# Reading swaps in a minibinder interface

The target is a Streptomyces pyridoxamine 5'-phosphate oxidase N-terminal domain-containing protein.

Target sequence: MMPEELRHGRYVSLTTFRKNGTGVATPVWYATEGSELYVWTRSDSWKVKRLLGDPRVEVAVCDLRGNVADGAERFAGTGRLVEGEELRRIRRLLSRKYTWQYWLTDVPAMIVRLGRRPHTGIVVTF

Starting binder sequence: SFENLSPRRRRLIAFFGRDFRDHRRVFQDRLRQFQETARRLEAARARGTAESRKEAADHIEDLGDLADQMAIHAFRMIGLAFEMYLIAQ

This is the structural model for those sequences.
Amino acid sequence: MMPEELRHGRYVSLTTFRKNGTGVATPVWYATEGSELYVWTRSDSWKVKRLLGDPRVEVAVCDLRGNVADGAERFAGTGRLVEGEELRRIRRLLSRKYTWQYWLTDVPAMIVRLGRRPHTGIVVTF
Amino acid sequence: SFENLSPRRRRLIAFFGRDFRDHRRVFQDRLRQFQETARRLEAARARGTAESRKEAADHIEDLGDLADQMAIHAFRMIGLAFEMYLIAQ
């Protein structure tokens, strides 16, 4: 069941786990639909590498800096890596939520890197 | 210039300016963390023990996560600066 607190935030702190079990929290843009939460990220990021080894995640609403309010609940979930049509759908959902901000971030990065960087979708279920 | 812009355009520039400054602050904070983590990595490598090699691996991951966040905020600042430039035309 999708926590209601996650439906209206701008950022979540996404925790993924190292091989030794240590959690690493990073702030991410996200979208939600139905009972799922979606993240779009570079395929070569450490959060993707950690998910390949351990599908557990924790999610909490955070501010731009990644700060989670004292006492705020953290929600355990499972992250699934997706490509292809699911990835394109996630990209469209995020583009609608963050319209101008999404394009400002993605377009300059593509120009600097001389092309589109490989991306992966993360589907979080609770 | 700025005085000749409509009130709506001035408000948009002020809004984007606040966002720009917020991203700059986060970028600067992550840069400080990156520099400290890099120093810890160097110290761990200098020790050369089995324990310190594990610490170094964790630091390398942290540097990667920090670099990713710095890049995101830097590109958002570039985009916001460009939007404010276009509005001011």

Every structure and outcome here is a computed prediction, with no experiment to confirm it.

## Design 1: D65W and Q69L

The starting binder is our first reference. On its second helix, D65 touches target T26 and forms a salt bridge with target R50, while Q69 rests against target P27. Would D65W with Q69L be expected to lose grip?

Prediction: Yes, its grip loosens greatly. No reliable bound arrangement emerges, perhaps because tryptophan adds bulk and removes a charge pair, though either swap could contribute.

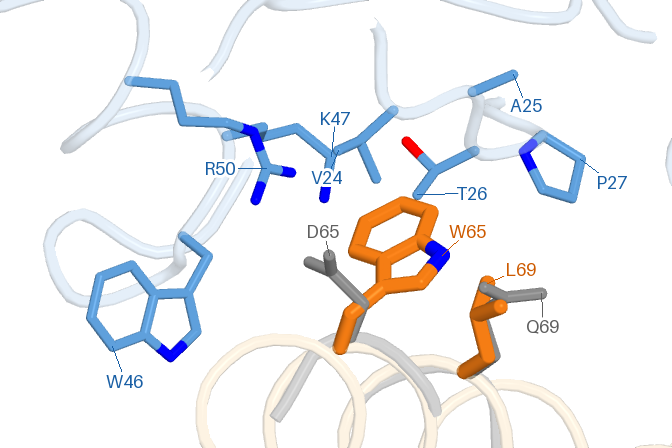
D65W and Q69L overlaid on the reference pose near target T26, P27 and R50, with old side chains gray, new ones orange and target residues blue. Dashes in these pictures mark polar contacts in a single prediction; a bond that most other predictions lack is treated as absent in the text.

## Design 2: E61W and H73L

On binder helix 2, E61 lies against target R18 and W46 and pairs with target R18 and R50; H73 touches target L64. Is this variant modelled as tighter or looser than the reference?

Prediction: Much looser. Its placement is uncertain. Losing an acid between two arginines is a plausible cause, but H73L may share the blame.

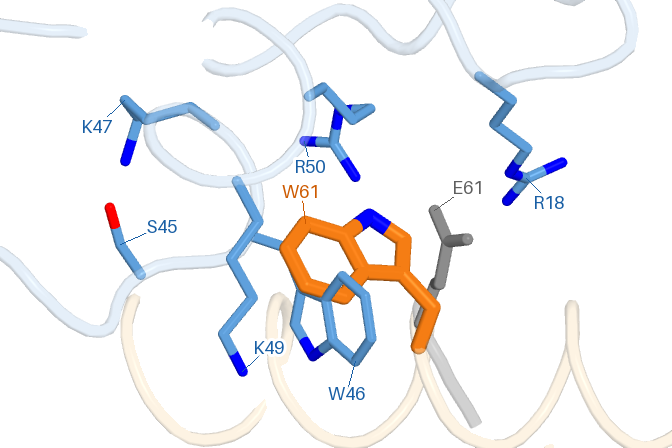
E61W overlaid on the reference pose near target R18, W46 and R50.

## Design 3: I60E and F75Q

On binder helix 2, I60 grazes target W46, and F75 sits against target P108, A109 and V112. Assume both swaps are introduced. Is binding predicted to drop?

Prediction: No, it stays about level. Binder Q75 meets target T105 instead, suggesting the aromatic ring is dispensable. Neither swap is kept.

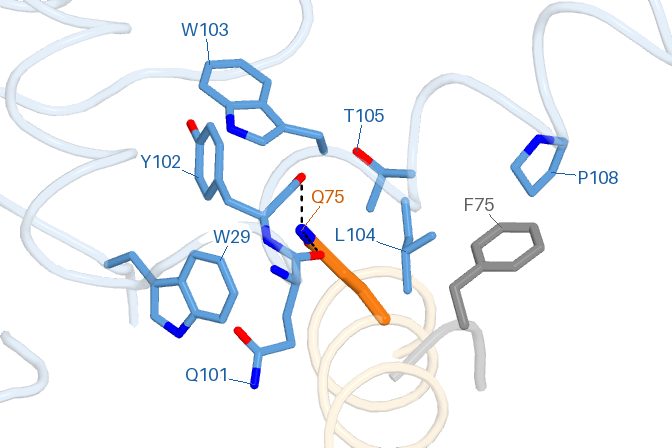
F75Q beside target L104, T105 and P108.

## Design 4: D19G and D22H

On binder helix 1, D19 lightly brushes target W100, and D22 target L64. Is this variant expected to hold on more tightly?

Prediction: Seemingly not; its grip loosens sharply. No dependable pose appears, and such faint original contacts do not explain why. Glycine may destabilize the helix.

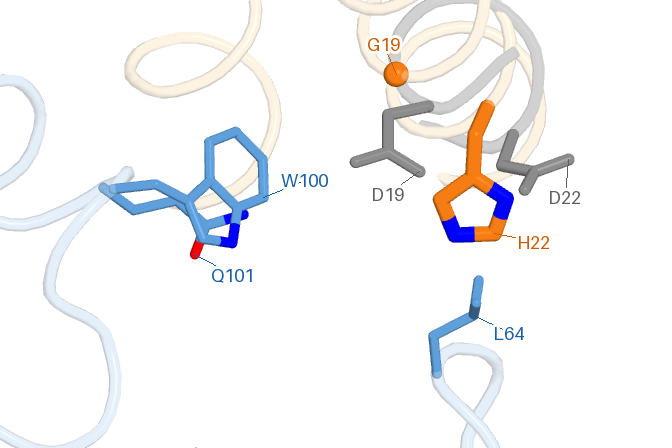
D19G and D22H with target L64, W100 and Q101.

## Design 5: V26S and D29N

On binder helix 1, V26 nestles against target L64 and R65, while D29 has no consistent partner. Would these swaps cost the modelled binder grip?

Prediction: Yes, its grip loosens. The new contacts are uncertain. Small, polar serine probably covers the target leucine less well than valine, though D29N could also matter.

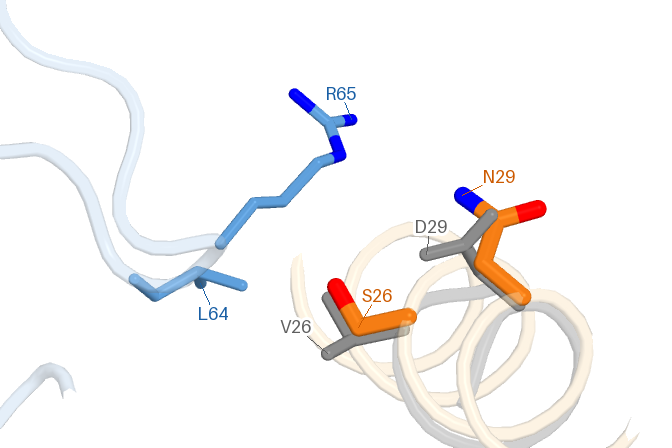
V26S and D29N with target L64 and R65.

## Design 6: Q69L

Binder Q69, which touches target P27, now changes alone. Relative to the reference, is predicted binding tighter or looser?

Prediction: Neither; affinity roughly matches. Leucine keeps the proline contact, so the amide seems unnecessary. This points to D65W as the likely problem in Design 1. The reference stays.

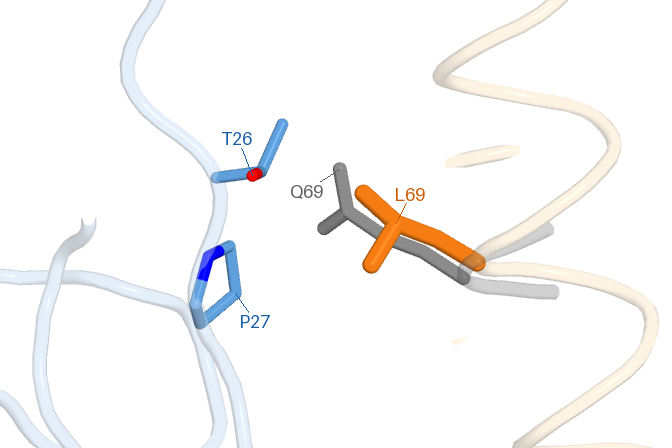
Q69L beside target T26 and P27.

## Design 7: E61F and D65N

Binder E61 and D65 both form salt bridges with target R50, and E61 also pairs with target R18. Suppose both become neutral. Is binding predicted to drop?

Prediction: Yes, steeply. The binder has no clear docking position. Neither phenylalanine nor asparagine can balance an arginine's charge, which probably explains the loss.

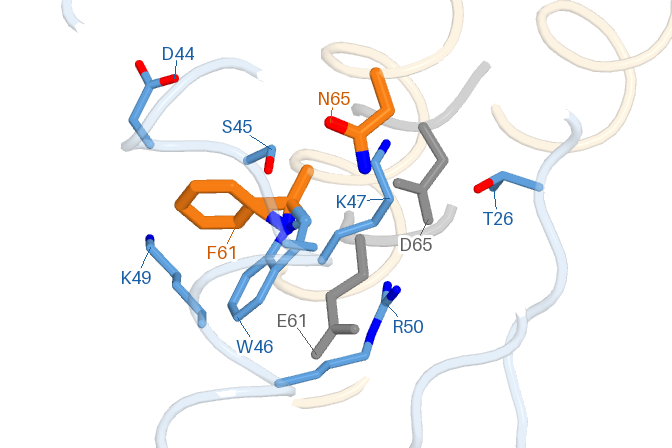
E61F and D65N with target T26, W46 and R50.

## Design 8: E61F and G64I

Binder E61 contacts target R18, W46 and R50; one helical turn along, binder G64 skims that same tryptophan. Are two hydrophobic replacements expected to hold on more tightly?

Prediction: Seemingly not; the hold is far weaker. No trustworthy pose results. The salt bridges are forfeited, and isoleucine may crowd a space that suits glycine.

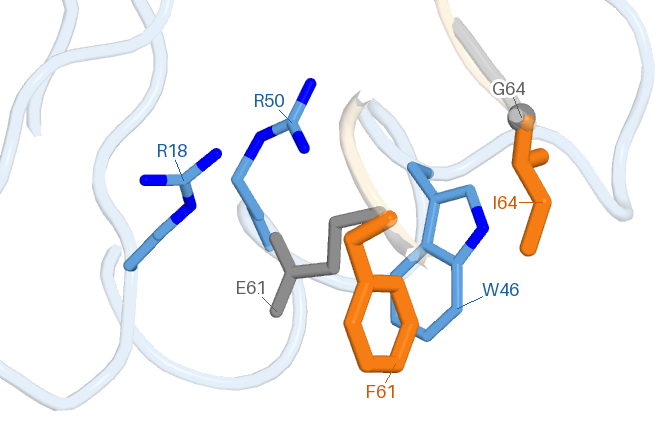
E61F and G64I overlaid on the reference pose near target R18, W46 and R50.

## Design 9: D68Y and G79I

On binder helix 2, D68 forms a salt bridge with target R42, and G79 just reaches target L104. Would this variant be expected to lose grip?

Prediction: Yes, a great deal. Its bound position is unresolved. Lost charge pairing, added bulk at either site, or both could be responsible.

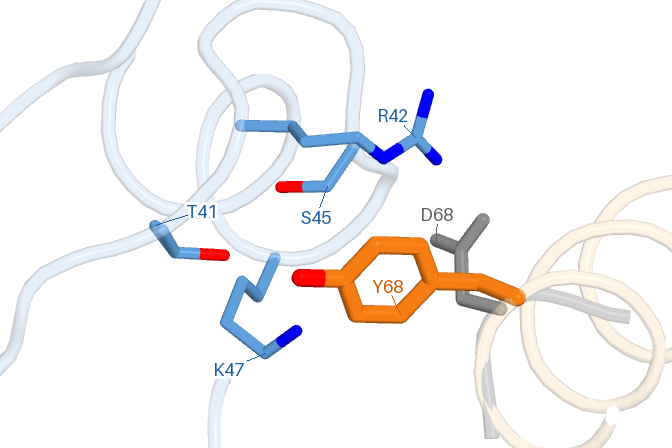
D68Y overlaid on the reference pose near target T41, R42 and K47.

## Design 10: R25S and A71E

Neither binder R25, on helix 1, nor A71, on helix 2, has a lasting target contact. Is the variant modelled as tighter or looser than the reference?

Prediction: Much tighter. Binder S25 hydrogen-bonds to target R65, and binder E71 forms salt bridges with target R42, R113 and R117, although binder H23 loses touch with target L64.

Both swaps make the binder less positive, which likely suits this arginine-rich surface; their separate shares are unknown. This design becomes the reference.

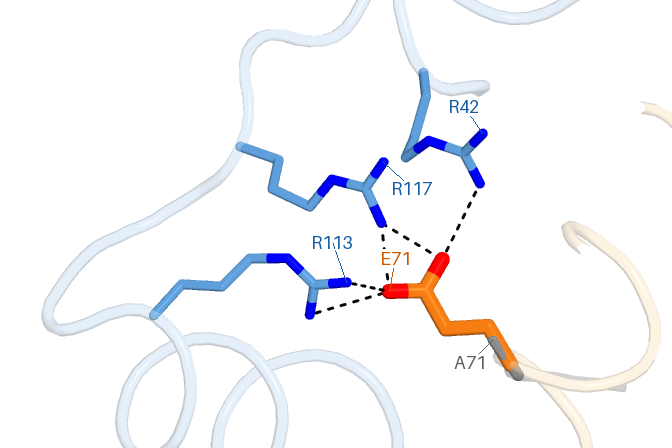
A71E among target R42, R113 and R117.

## Design 11: D65N

Binder D65 touches target T26 and pairs with target R50. Assume asparagine replaces it. Is binding predicted to drop?

Prediction: Yes, severely. No convincing complex emerges. Asparagine is nearly the same size as aspartate but uncharged, so this lone swap strongly suggests that the charge matters.

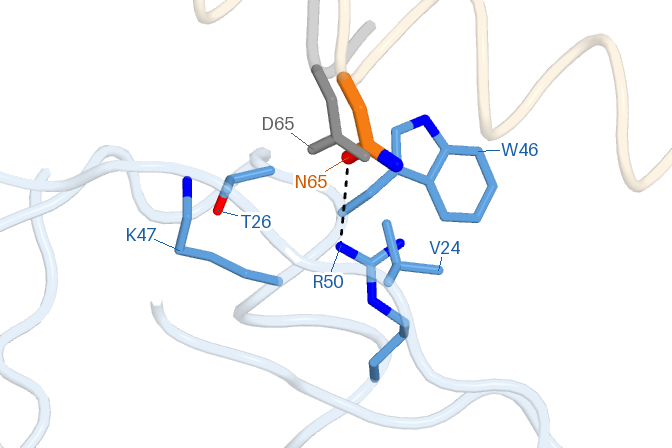
D65N with target T26, K47 and R50.

## Design 12: E61W and I78F

On binder helix 2, E61 engages target R18, W46 and R50, while I78 leans on target P108. Is the aromatic pair expected to hold on more tightly?

Prediction: Seemingly not; its grip is far looser. Its contacts cannot be assigned reliably. Every aromatic replacement of binder E61 has fared badly, implicating the lost acid, though each comes with a second swap.

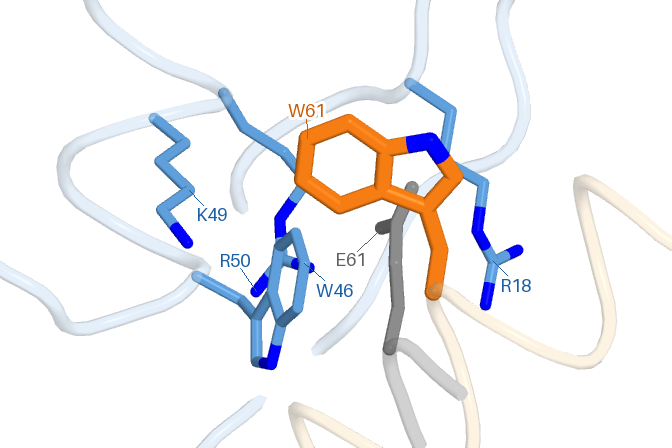
E61W with target R18, W46 and R50.

## Design 13: D22P and D62G

Binder D22, on helix 1, grazes target L64 and R65. Binder D62, on helix 2, pairs with target R18. Would these swaps weaken the computed grip?

Prediction: Yes, greatly. Binder P22 settles against target L64, but G62 has no stable partner. Binder D65, Q69 and L80 also lose their packing against target T26, P27 and L104, respectively. Proline and glycine both disfavor helices, so distortion may compound the missing salt bridge.

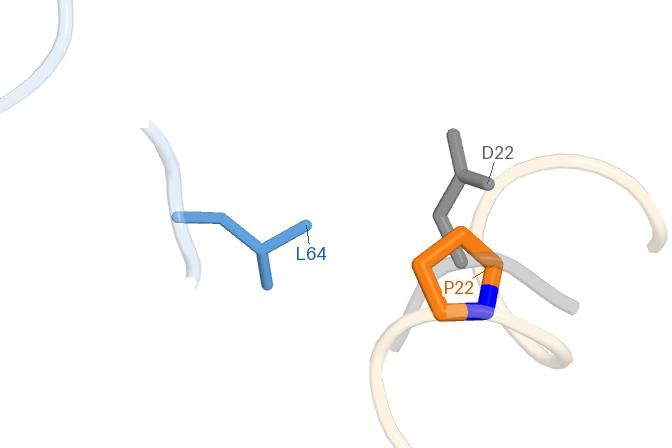
D22P beside target L64.

## Design 14: D58I

Binder D58, on helix 2, meets target R18 through packing, a salt bridge and a backbone hydrogen bond. Is D58I predicted to bind more tightly or more loosely?

Prediction: Neither; it is about level with the reference. Isoleucine only brushes target R18 and N20, and binder E71 loses its bridge to target R113. Binder E61 and D62 may satisfy target R18 well enough by themselves. The swap is not kept.

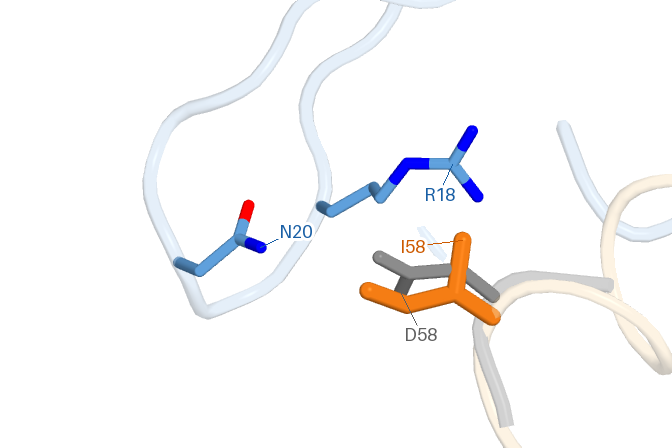
D58I beside target R18 and N20.

## Design 15: D19H

Binder D19 makes only glancing contact with target W100. Suppose histidine takes its place. Is binding predicted to drop?

Prediction: No, it rises. Histidine lies against the tryptophan, and its ring probably suits that aromatic surface better than a small acid does. The gain comes despite binder R30 moving close to the similarly charged target R65. D19H joins the reference.

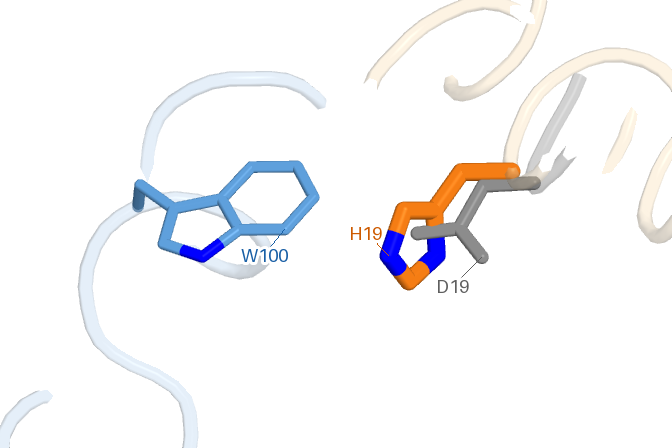
D19H beside target W100.

## Design 16: D29Y and F75L

Binder D29 skims target R65, while binder F75 covers target P108, A109, V112 and R113. Is this variant expected to hold on more tightly?

Prediction: Seemingly not; its grip stays similar. Tyrosine still only skims target R65, leucine retains just target A109, and binder R30 no longer brings its charge near target R65. As in Design 3, the phenylalanine appears replaceable. The reference is unchanged.

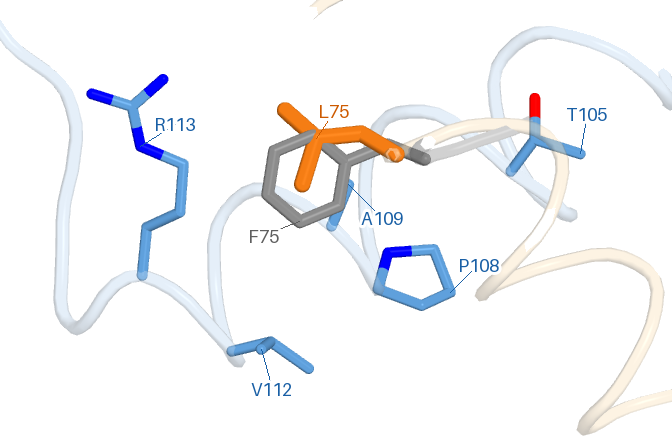
F75L near target P108, A109, V112 and R113.

## Design 17: D68E and E83A

On binder helix 2, D68 pairs with target R42, and E83 rests on target L104. Would this variant be expected to lose grip?

Prediction: No, its grip tightens. Binder E68 hydrogen-bonds to target T41, lies along target R42 and forms a salt bridge with target K47. Binder A83 still touches target L104.

The longer acid may reach its partners better, and alanine may be a better neighbor for leucine, but neither can be credited alone. Both swaps are kept.

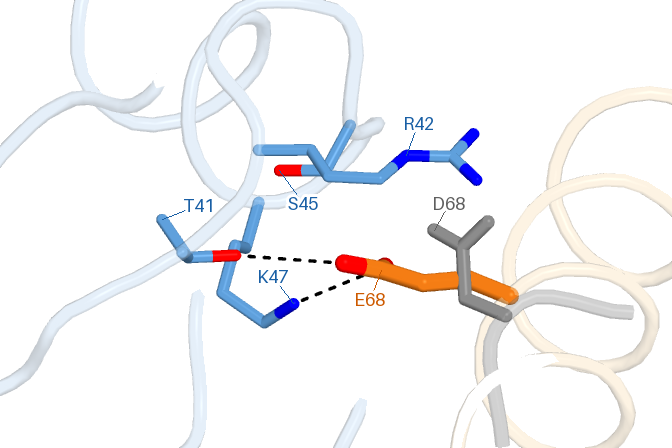
D68E among target T41, R42 and K47.

## What this target wants from a binder

Design 17 is the best overall, with predicted binding far better than the start. It carries D19H, R25S, D68E, A71E and E83A.

Final binder sequence: SFENLSPRRRRLIAFFGRHFRDHRSVFQDRLRQFQETARRLEAARARGTAESRKEAADHIEDLGDLAEQMEIHAFRMIGLAFAMYLIAQ

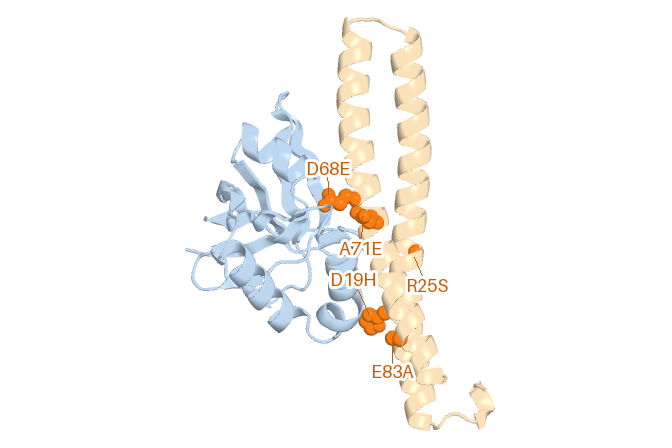
The final complex, with the target pale blue, the binder pale orange and side chains that differ from the start as orange spheres.

Above all, the predictions favor acids along binder helix 2, facing the target's basic residues. Binder D65, paired with target R50, has the clearest support. Binder E61 bridges target R18 and R50, with D62 also meeting target R18. Further along, the favored binder has glutamates at 68, reaching target K47, and at 71, reaching target R42 and R113.

On binder helix 1, the predictions favor histidine at 19 against target W100. Paired swaps also suggest a small hydrogen-bonding residue at 25 for target R65, and a nonpolar one at 26 for target L64. Binder positions 58, 69 and 75 tolerate the replacements tried, so a visible contact need not be an essential one.

The predictions argue against neutralizing binder D65. With less certainty, because the swaps come in pairs, they also disfavor aromatics at binder positions 61 and 68, bulky replacements for G64 and G79, and new glycines or prolines within the helices.